# An antibody Fv against a Spiroplasma IS3 family transposase

The target was an IS3 family transposase from Spiroplasma, or possibly one domain of it. Transposases are enzymes that move mobile DNA elements.

Target sequence: MKILGIKAVKKKRVPDYDKSGPLRFKNILNRNFKANNLNEKWVTDVTYIKTSSGMVYLSAIKDLYNSEIVDWKLSKKPDNELCHTNLKPAITKKGKPKLIHSDQGWPYTNKTWKYLCNSNNIKISMSRRGNSPNNGAYESFFWTLKNECIYTYKVSELNYSNIYNVISDYIEFYNYVRPSLKYKKTPYEFRMEKVSF

Starting Fv: VH: QVQLQQSGAELVRPGTSVKMSCKAAGYTFSSYAIGWIKQRPGHGLEWIGDIIPGLEHANYNEKFKVKATLTADTSSVTAYMQLSSLTSEDSAIYYCTRGYGPAFEYWGQGTLVTVSA VL: DIVMTQSPSSLAMSVGQKVTLSCKSSQSHISTYKGIEPLAWYQQKPGQSPKMLVYFASRRASGVPDRFIGSGSGTDFTLTISSVQAEDLADYFCQQRSLSPYTFGAGTKLELK

Here is the predicted structure of the unmutated complex.
Amino acid sequence: MKILGIKAVKKKRVPDYDKSGPLRFKNILNRNFKANNLNEKWVTDVTYIKTSSGMVYLSAIKDLYNSEIVDWKLSKKPDNELCHTNLKPAITKKGKPKLIHSDQGWPYTNKTWKYLCNSNNIKISMSRRGNSPNNGAYESFFWTLKNECIYTYKVSELNYSNIYNVISDYIEFYNYVRPSLKYKKTPYEFRMEKVSF
Amino acid sequence: QVQLQQSGAELVRPGTSVKMSCKAAGYTFSSYAIGWIKQRPGHGLEWIGDIIPGLEHANYNEKFKVKATLTADTSSVTAYMQLSSLTSEDSAIYYCTRGYGPAFEYWGQGTLVTVSA
Amino acid sequence: DIVMTQSPSSLAMSVGQKVTLSCKSSQSHISTYKGIEPLAWYQQKPGQSPKMLVYFASRRASGVPDRFIGSGSGTDFTLTISSVQAEDLADYFCQQRSLSPYTFGAGTKLELK
Repeated sequence: MKILGIKAVKKKRVPDYDKSGPLRFKNILNRNFKANNLNEKWVTDVTYIKTSSGMVYLSAIKDLYNSEIVDWKLSKKPDNELCHTNLKPAITKKGKPKLIHSDQGWPYTNKTWKYLCNSNNIKISMSRRGNSPNNGAYESFFWTLKNECIYTYKVSELNYSNIYNVISDYIEFYNYVRPSLKYKKTPYEFRMEKVSF
Repeated sequence: QVQLQQSGAELVRPGTSVKMSCKAAGYTFSSYAIGWIKQRPGHGLEWIGDIIPGLEHANYNEKFKVKATLTADTSSVTAYMQLSSLTSEDSAIYYCTRGYGPAFEYWGQGTLVTVSA
Repeated sequence: DIVMTQSPSSLAMSVGQKVTLSCKSSQSHISTYKGIEPLAWYQQKPGQSPKMLVYFASRRASGVPDRFIGSGSGTDFTLTISSVQAEDLADYFCQQRSLSPYTFGAGTKLELK
């Protein structure tokens, strides 16, 4: 699946990155997608969804501990505003992560993103340029959303009138009702087990 | 803290229009739908419509499609509803709400509209 | 339009009693997803705005006491207050958000004896 923003107009290549190192920020995650606690590691990305009214862009933030979608935002425009304004409400709702991971998309390689993360003491991690399928715990959510929800509709059935509620209902299902096939627990059940002590 | 602050009560004459406001705070305005609800004594609650500021798109209950116009201004963090061609049946309390999933989680304090000859 | 019928229209109860409020939908509006019913319950105290108690038929909103229990599916939904308290004096409304226009029940008025 093509991820919007994988190429920015103004990307700079860092020589060290091609030696399995970071692009603009180091890949601190380095394929270690497991977390032992809530708010240890978050991932964020953007996807697009075609509707009969036009394209919508979904920015979502996922906690790697329990796979919970901690917050999300829709927009008609695939701009910095979409991703940057997703982060601050997520922090307000769920607390600050120790680390946030993204690809090298242009929403994440600019001064505003760096400022938002640094001012909240959040470490920035980025995947290497051009690594697509294996950057992936986050792609697993967008794949699931598309195959379990979006692709069950004809495009003519999705429009600006209903897309917000369609996605909202699915994310609620995902967080609270849908158990993982492997662990037989929902993201909410994982969260409640952690906070009960 | 999510807050929805609505404009004050309106006393208006039949046949005129009124525009009320709902100023949001404590969350990302563009990310959530703002719904509008009518409440008349003895008539319960009626959903008028909603607007999603980030999509710049409004949805209406067909009953109110001609009566109501929903807009939002992201720069002032404010949603608006205009009611046109007012009649006595439009006398009610009007709430703005912010939705989360299938429900209205946060409610403004309401704007009383009284249509009087 | 989906009609939401609440019963009873009013009910008087003593503190500590169990109360069950009914909300029936004129048609099945089951969500696409098993276990998701886009049905909410609201409490409105005199002179106040409505407050959400329950969403997705059974999910309690943040800060809502454990005595408020939503359940049901298909066309039949209930809100149970396991042990009524004095502060529960209010009107209670159900709402479906499955199919536009999103409709409310006429409400149940809960009074204390």

The site spanned a strand and loop at D71–K76, a neighboring helix around T85–K93, and the largely helical stretch Y160–V177. Target residues appear without a prefix, while H: and L: mark the antibody's heavy and light chains, each numbered sequentially. Every structure and binding outcome here came from computation rather than experiment. Each candidate was compared with the parent sequence, the best design up to that point.

## The heavy-chain loops and CDR-L1

Candidate 1, H:G54K + H:G99A, was predicted to weaken binding. In the parent, H:G54 in CDR-H2 had grazed S75 and K76, and H:G99 in CDR-H3 had grazed Y164. The candidate could not be placed reliably, so any explanation is tentative: a lysine near K73 and K76 might be repelled, or either glycine's replacement might strain its loop.

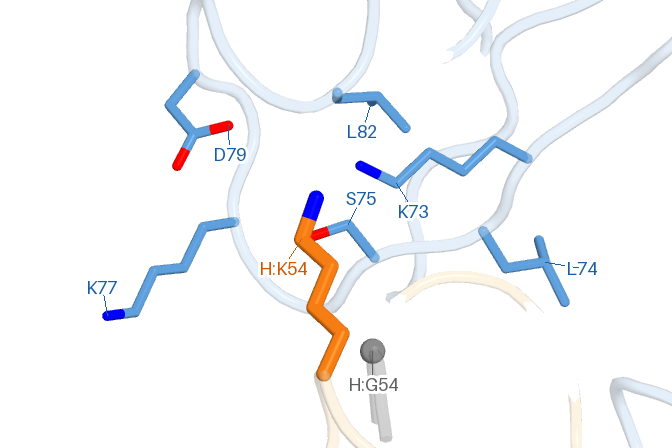
H:G54K is laid onto the parent's pose near K73, L74 and S75, with the old side chain gray, the new one orange and target residues blue. Only one of the repeated predictions is pictured each time, with dashes for its possible hydrogen bonds; the text goes by what most predictions agree on, which may be fewer bonds.

Candidate 2, H:G101Y + L:I36V, underperformed in silico. H:G101 in CDR-H3 had hydrogen-bonded to S168 through its backbone, while L:I36 in CDR-L1 had rested against F173 and V177. No dependable binding geometry emerged. The shorter valine may have filled that hydrophobic patch less well, though the tyrosine could equally have been responsible.

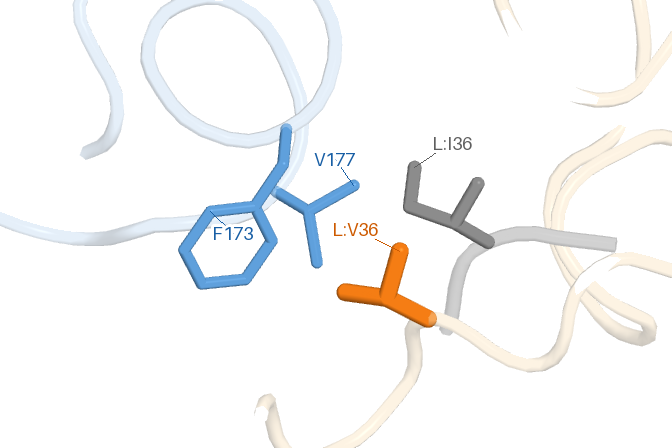
L:I36V is shown beside F173 and V177.

Candidate 3, H:L55Y + L:I36N, gave a predicted loss. H:L55 in CDR-H2 had lain against V56, S75 and K76, with a backbone hydrogen bond to K76. The new arrangement was uncertain, but a broad ring in the leucine's place and a polar amide facing F173 and V177 were both plausible liabilities.

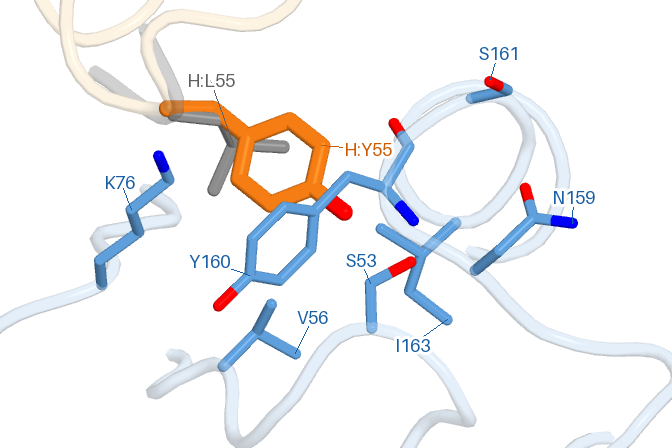
H:L55Y is overlaid on the parent's pose near V56, K76 and Y160.

Candidate 4, H:T28D + H:G54S, was predicted to be advantageous. In CDR-H1, H:T28 had touched T85 and hydrogen-bonded to its backbone, whereas the aspartate sat against P89. H:S54 turned a glancing contact into hydrogen bonding with the backbones of L74 and K76. A small polar residue plausibly suited this exposed stretch of main chain, although neither swap was tested alone. The candidate became the parent sequence.

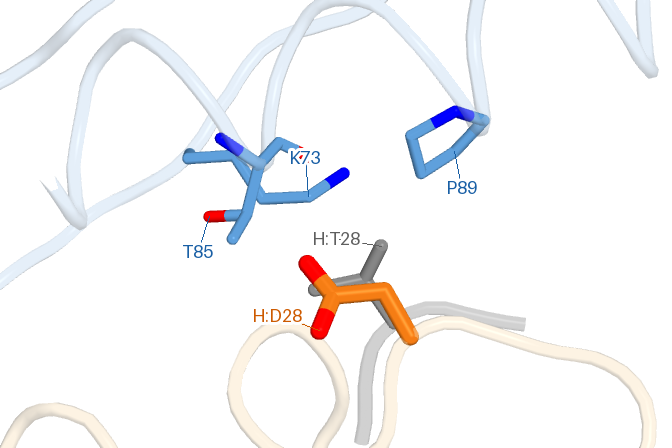
H:T28D is shown with K73, T85 and P89.

Candidate 5, H:S54G + H:G99D, brought a large predicted loss and no trustworthy pose. It removed the serine that had bonded to L74 and K76, and added a charge at H:G99, which had no persistent target contact. Losing that anchor, disturbing CDR-H3, or both could account for the result.

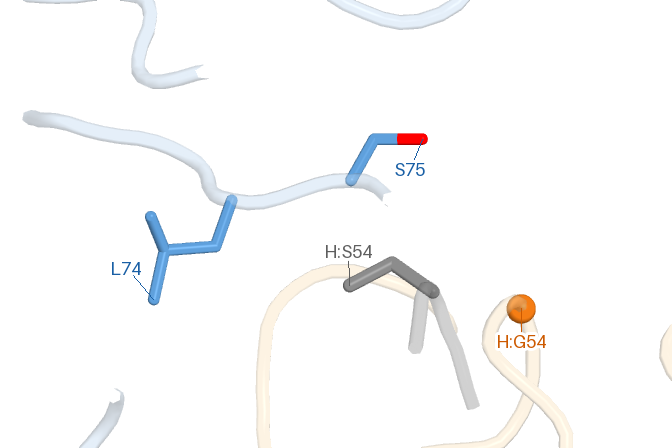
H:S54G is placed on the parent's pose beside L74 and S75.

## The aromatic residues and their surroundings

Candidate 6, H:Y32M + H:Y100S, was predicted to be damaging. H:Y32 in CDR-H1 had hydrogen-bonded to K93, but methionine, lacking the hydroxyl, merely brushed Y164. H:D28 also lost its contact with P89. Neither residue at H:100 in CDR-H3 engaged the target consistently, so a loosened CDR-H1 seemed the likelier cause.

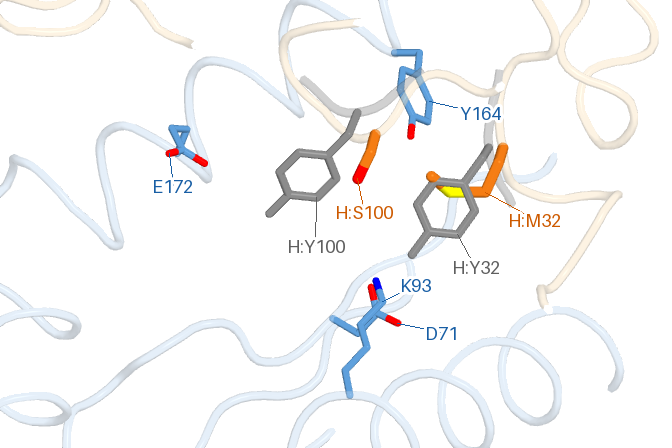
H:Y32M + H:Y100S is shown with D71, K93, Y164 and E172.

Candidate 7, H:Y100D + L:R97Q, underperformed badly in silico. H:Y100 had lacked a stable contact, while L:R97 in CDR-L3 had hydrogen-bonded to N165. The candidate's placement was unreliable. Both swaps made the binder more negative near a helix carrying D169 and E172, which may have been unfavorable.

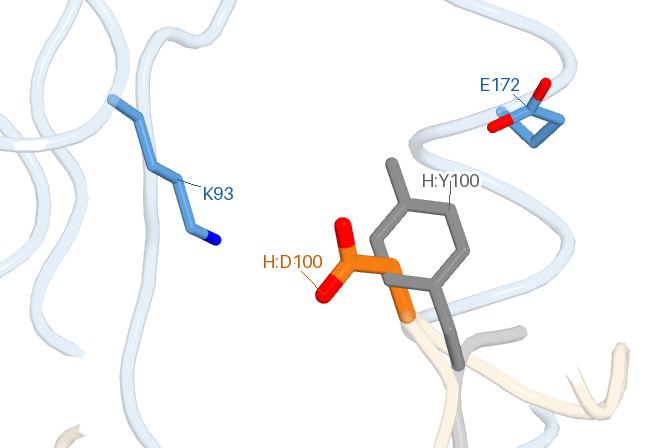
H:Y100D is shown near K93 and E172.

Candidate 8, H:S54G + L:Y33F, was predicted to weaken binding. In CDR-L1, phenylalanine kept the tyrosine's contacts with C149, D169, Y170 and F173. The glycine, however, only skimmed L74–K76 without the serine's hydrogen bonds, and the salt bridge from H:E56 to K76 disappeared. These changes pointed toward CDR-H2 as the source of the loss, without proving it.

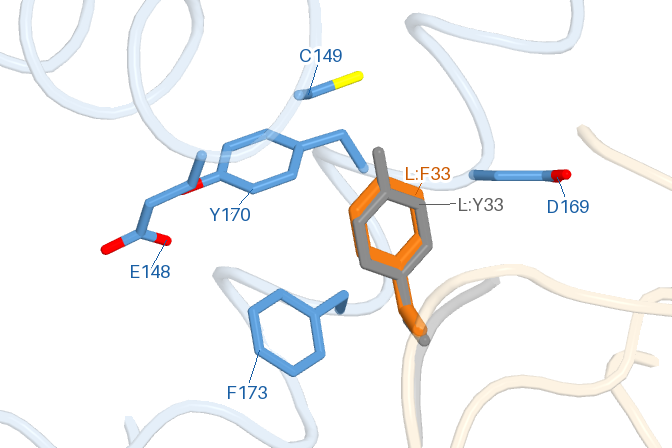
L:Y33F is shown against C149, D169, Y170 and F173.

## The strand side and the helix face

Candidate 9, H:L55N + H:G101D, was predicted to be strongly damaging. H:L55 had nestled against L74, S75 and K76, and H:G101 had lightly touched N165 and S168. With no credible pose, the causes remained conjectural: asparagine offers less nonpolar surface than leucine, and aspartate brought negative charge toward the acidic D71 and D169.

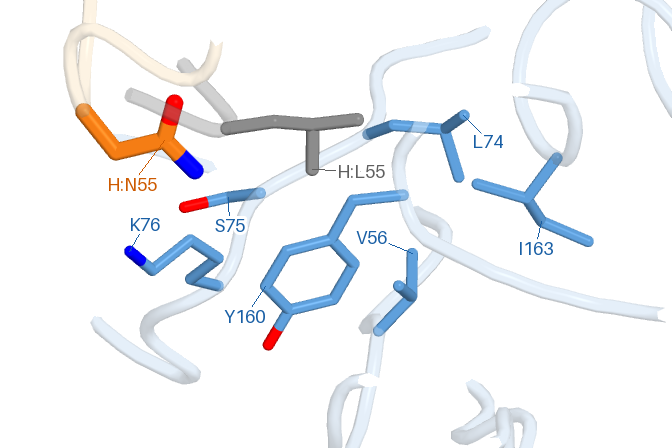
H:L55N is laid onto the parent's pose among V56, L74, S75 and K76.

Candidate 10, L:Y55L + L:R97M, produced a predicted loss. The framework residue L:Y55 had just reached E172, and L:R97 had hydrogen-bonded to N165. Neither replacement held a lasting contact. H:Y100 gained packing and a hydrogen bond with E172, but this apparently did not compensate for losing polar partners along the helix.

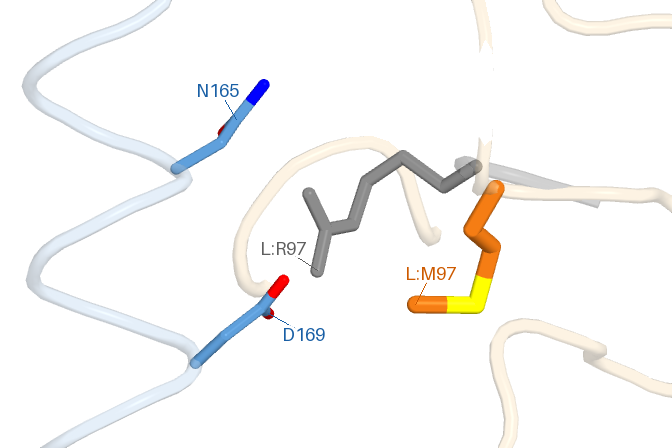
L:R97M is shown near N165 and D169.

Candidate 11, H:D28Y + H:L55R, was predicted to weaken binding sharply. It replaced the aspartate against P89 and the leucine against L74–K76, and left the binding mode unresolved. Arginine beside K76 risked repulsion, while tyrosine removed a negative charge near K73.

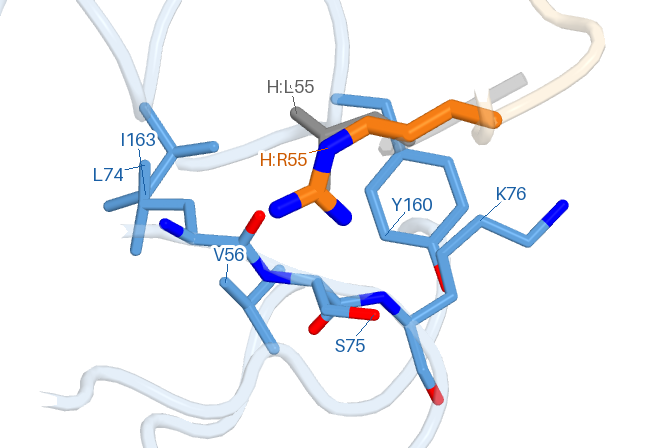
H:L55R is overlaid on the parent's pose near V56, L74 and K76.

Candidate 12, H:S31W + H:L55N, also incurred a large predicted loss. H:S31 in CDR-H1 had fitted against K73, with its backbone hydrogen-bonded to Y164. The complex could not be modelled with confidence, but tryptophan may have crowded that spot while asparagine gave up the leucine's packing along L74–K76.

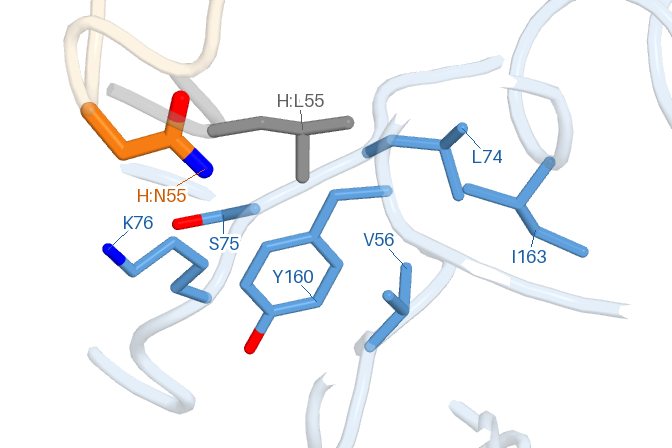
H:L55N is placed on the parent's pose beside L74, S75, K76 and Y160.

## CDR-H1, CDR-H3 and the light-chain loops

Candidate 13, H:A33K + L:I36L, outperformed the parent in silico. H:A33 in CDR-H1 had scarcely reached Y164, whereas lysine lay against it and hydrogen-bonded to N165. L:R97 meanwhile lost its own bond to N165. L:L36 retained the isoleucine's contacts with E172, F173 and V177. The lysine's long aliphatic stem and polar tip offered a plausible explanation, though improved leucine packing could not be excluded. Both swaps were carried forward.

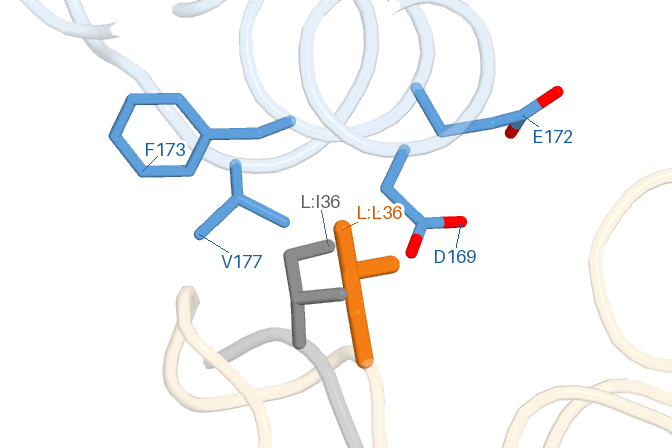
L:I36L is shown beside E172, F173 and V177.

Candidate 14, H:S30T + H:G101R, was predicted to strengthen binding. In CDR-H1, H:T30 preserved the serine's hydrogen bond to K73. Where H:G101 had only grazed S168, arginine formed a salt bridge with D71, hydrogen-bonded to the W72 backbone, and packed against W72 and Y164. H:Y100 also settled against N165 and S168 and hydrogen-bonded to D169. Arginine probably suited this mix of acidic and aromatic groups despite the nearby positive K93, although its contribution was not isolated. This became the new parent sequence.

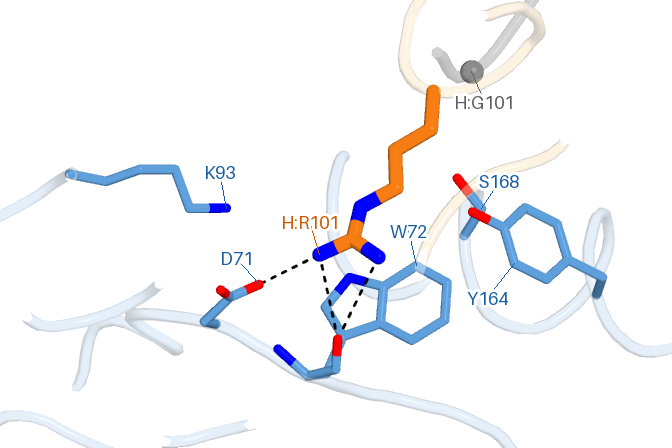
H:G101R is shown among D71, W72, K93, Y164 and S168.

Candidate 15, L:Y33L + L:P101T, was predicted to be tolerated, with essentially no change. Leucine maintained the tyrosine's packing against D169, Y170 and F173, and neither residue at L:101 in CDR-L3 made a steady contact. H:R101 gained packing and a salt bridge with E172, and L:R97 came against N165, but H:Y100 lost its hold on N165, S168 and D169. These shifts may have cancelled out, and the parent was retained.

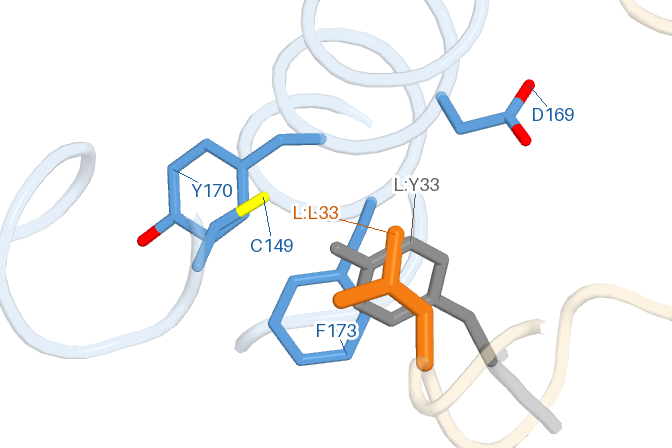
L:Y33L is shown with C149, D169, Y170 and F173.

## What the target favors

Candidate 14 was the best design overall, carrying H:T28D + H:S30T + H:A33K + H:G54S + H:G101R + L:I36L. Its predicted binding was far better than that of the starting Fv. Its interface was confidently modelled and included a salt bridge between H:D28 and K73.

Final Fv: VH: QVQLQQSGAELVRPGTSVKMSCKAAGYDFTSYKIGWIKQRPGHGLEWIGDIIPSLEHANYNEKFKVKATLTADTSSVTAYMQLSSLTSEDSAIYYCTRGYRPAFEYWGQGTLVTVSA VL: DIVMTQSPSSLAMSVGQKVTLSCKSSQSHISTYKGLEPLAWYQQKPGQSPKMLVYFASRRASGVPDRFIGSGSGTDFTLTISSVQAEDLADYFCQQRSLSPYTFGAGTKLELK

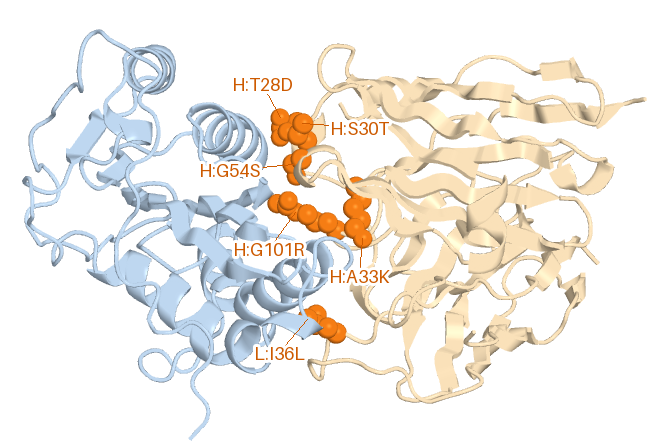
The final complex is shown with the target pale blue, the binder pale orange, and side chains that differ from the start as orange spheres.

Along K73–K76, the predictions favor small polar residues at H:30 and H:31, serine at H:54 for backbone hydrogen bonding, and leucine at H:55 for packing. Acidic H:D28 and H:E56 complement the target's lysines, and H:Y32 supplies a hydroxyl to K93.

Around D71, W72, Y164 and N165, they favor long basic side chains, namely arginine at H:101 and lysine at H:33. Along the rest of that helical stretch, H:H57, H:N59, H:Y100 and L:Y102 provide hydrogen bonds to S161, N165 and D169. The surface around Y170, F173 and V177 suits leucine or isoleucine at L:36 and a sizeable hydrophobic residue at L:33, which apparently need not be aromatic.

Because all swaps came in pairs, the cautions are provisional. The predictions disfavor aspartate at H:99–H:101, glycine or lysine at H:54, replacing H:L55, tryptophan at H:31, smaller or polar residues at L:36, and removing hydrogen-bond partners of K93 or N165 without supplying a substitute.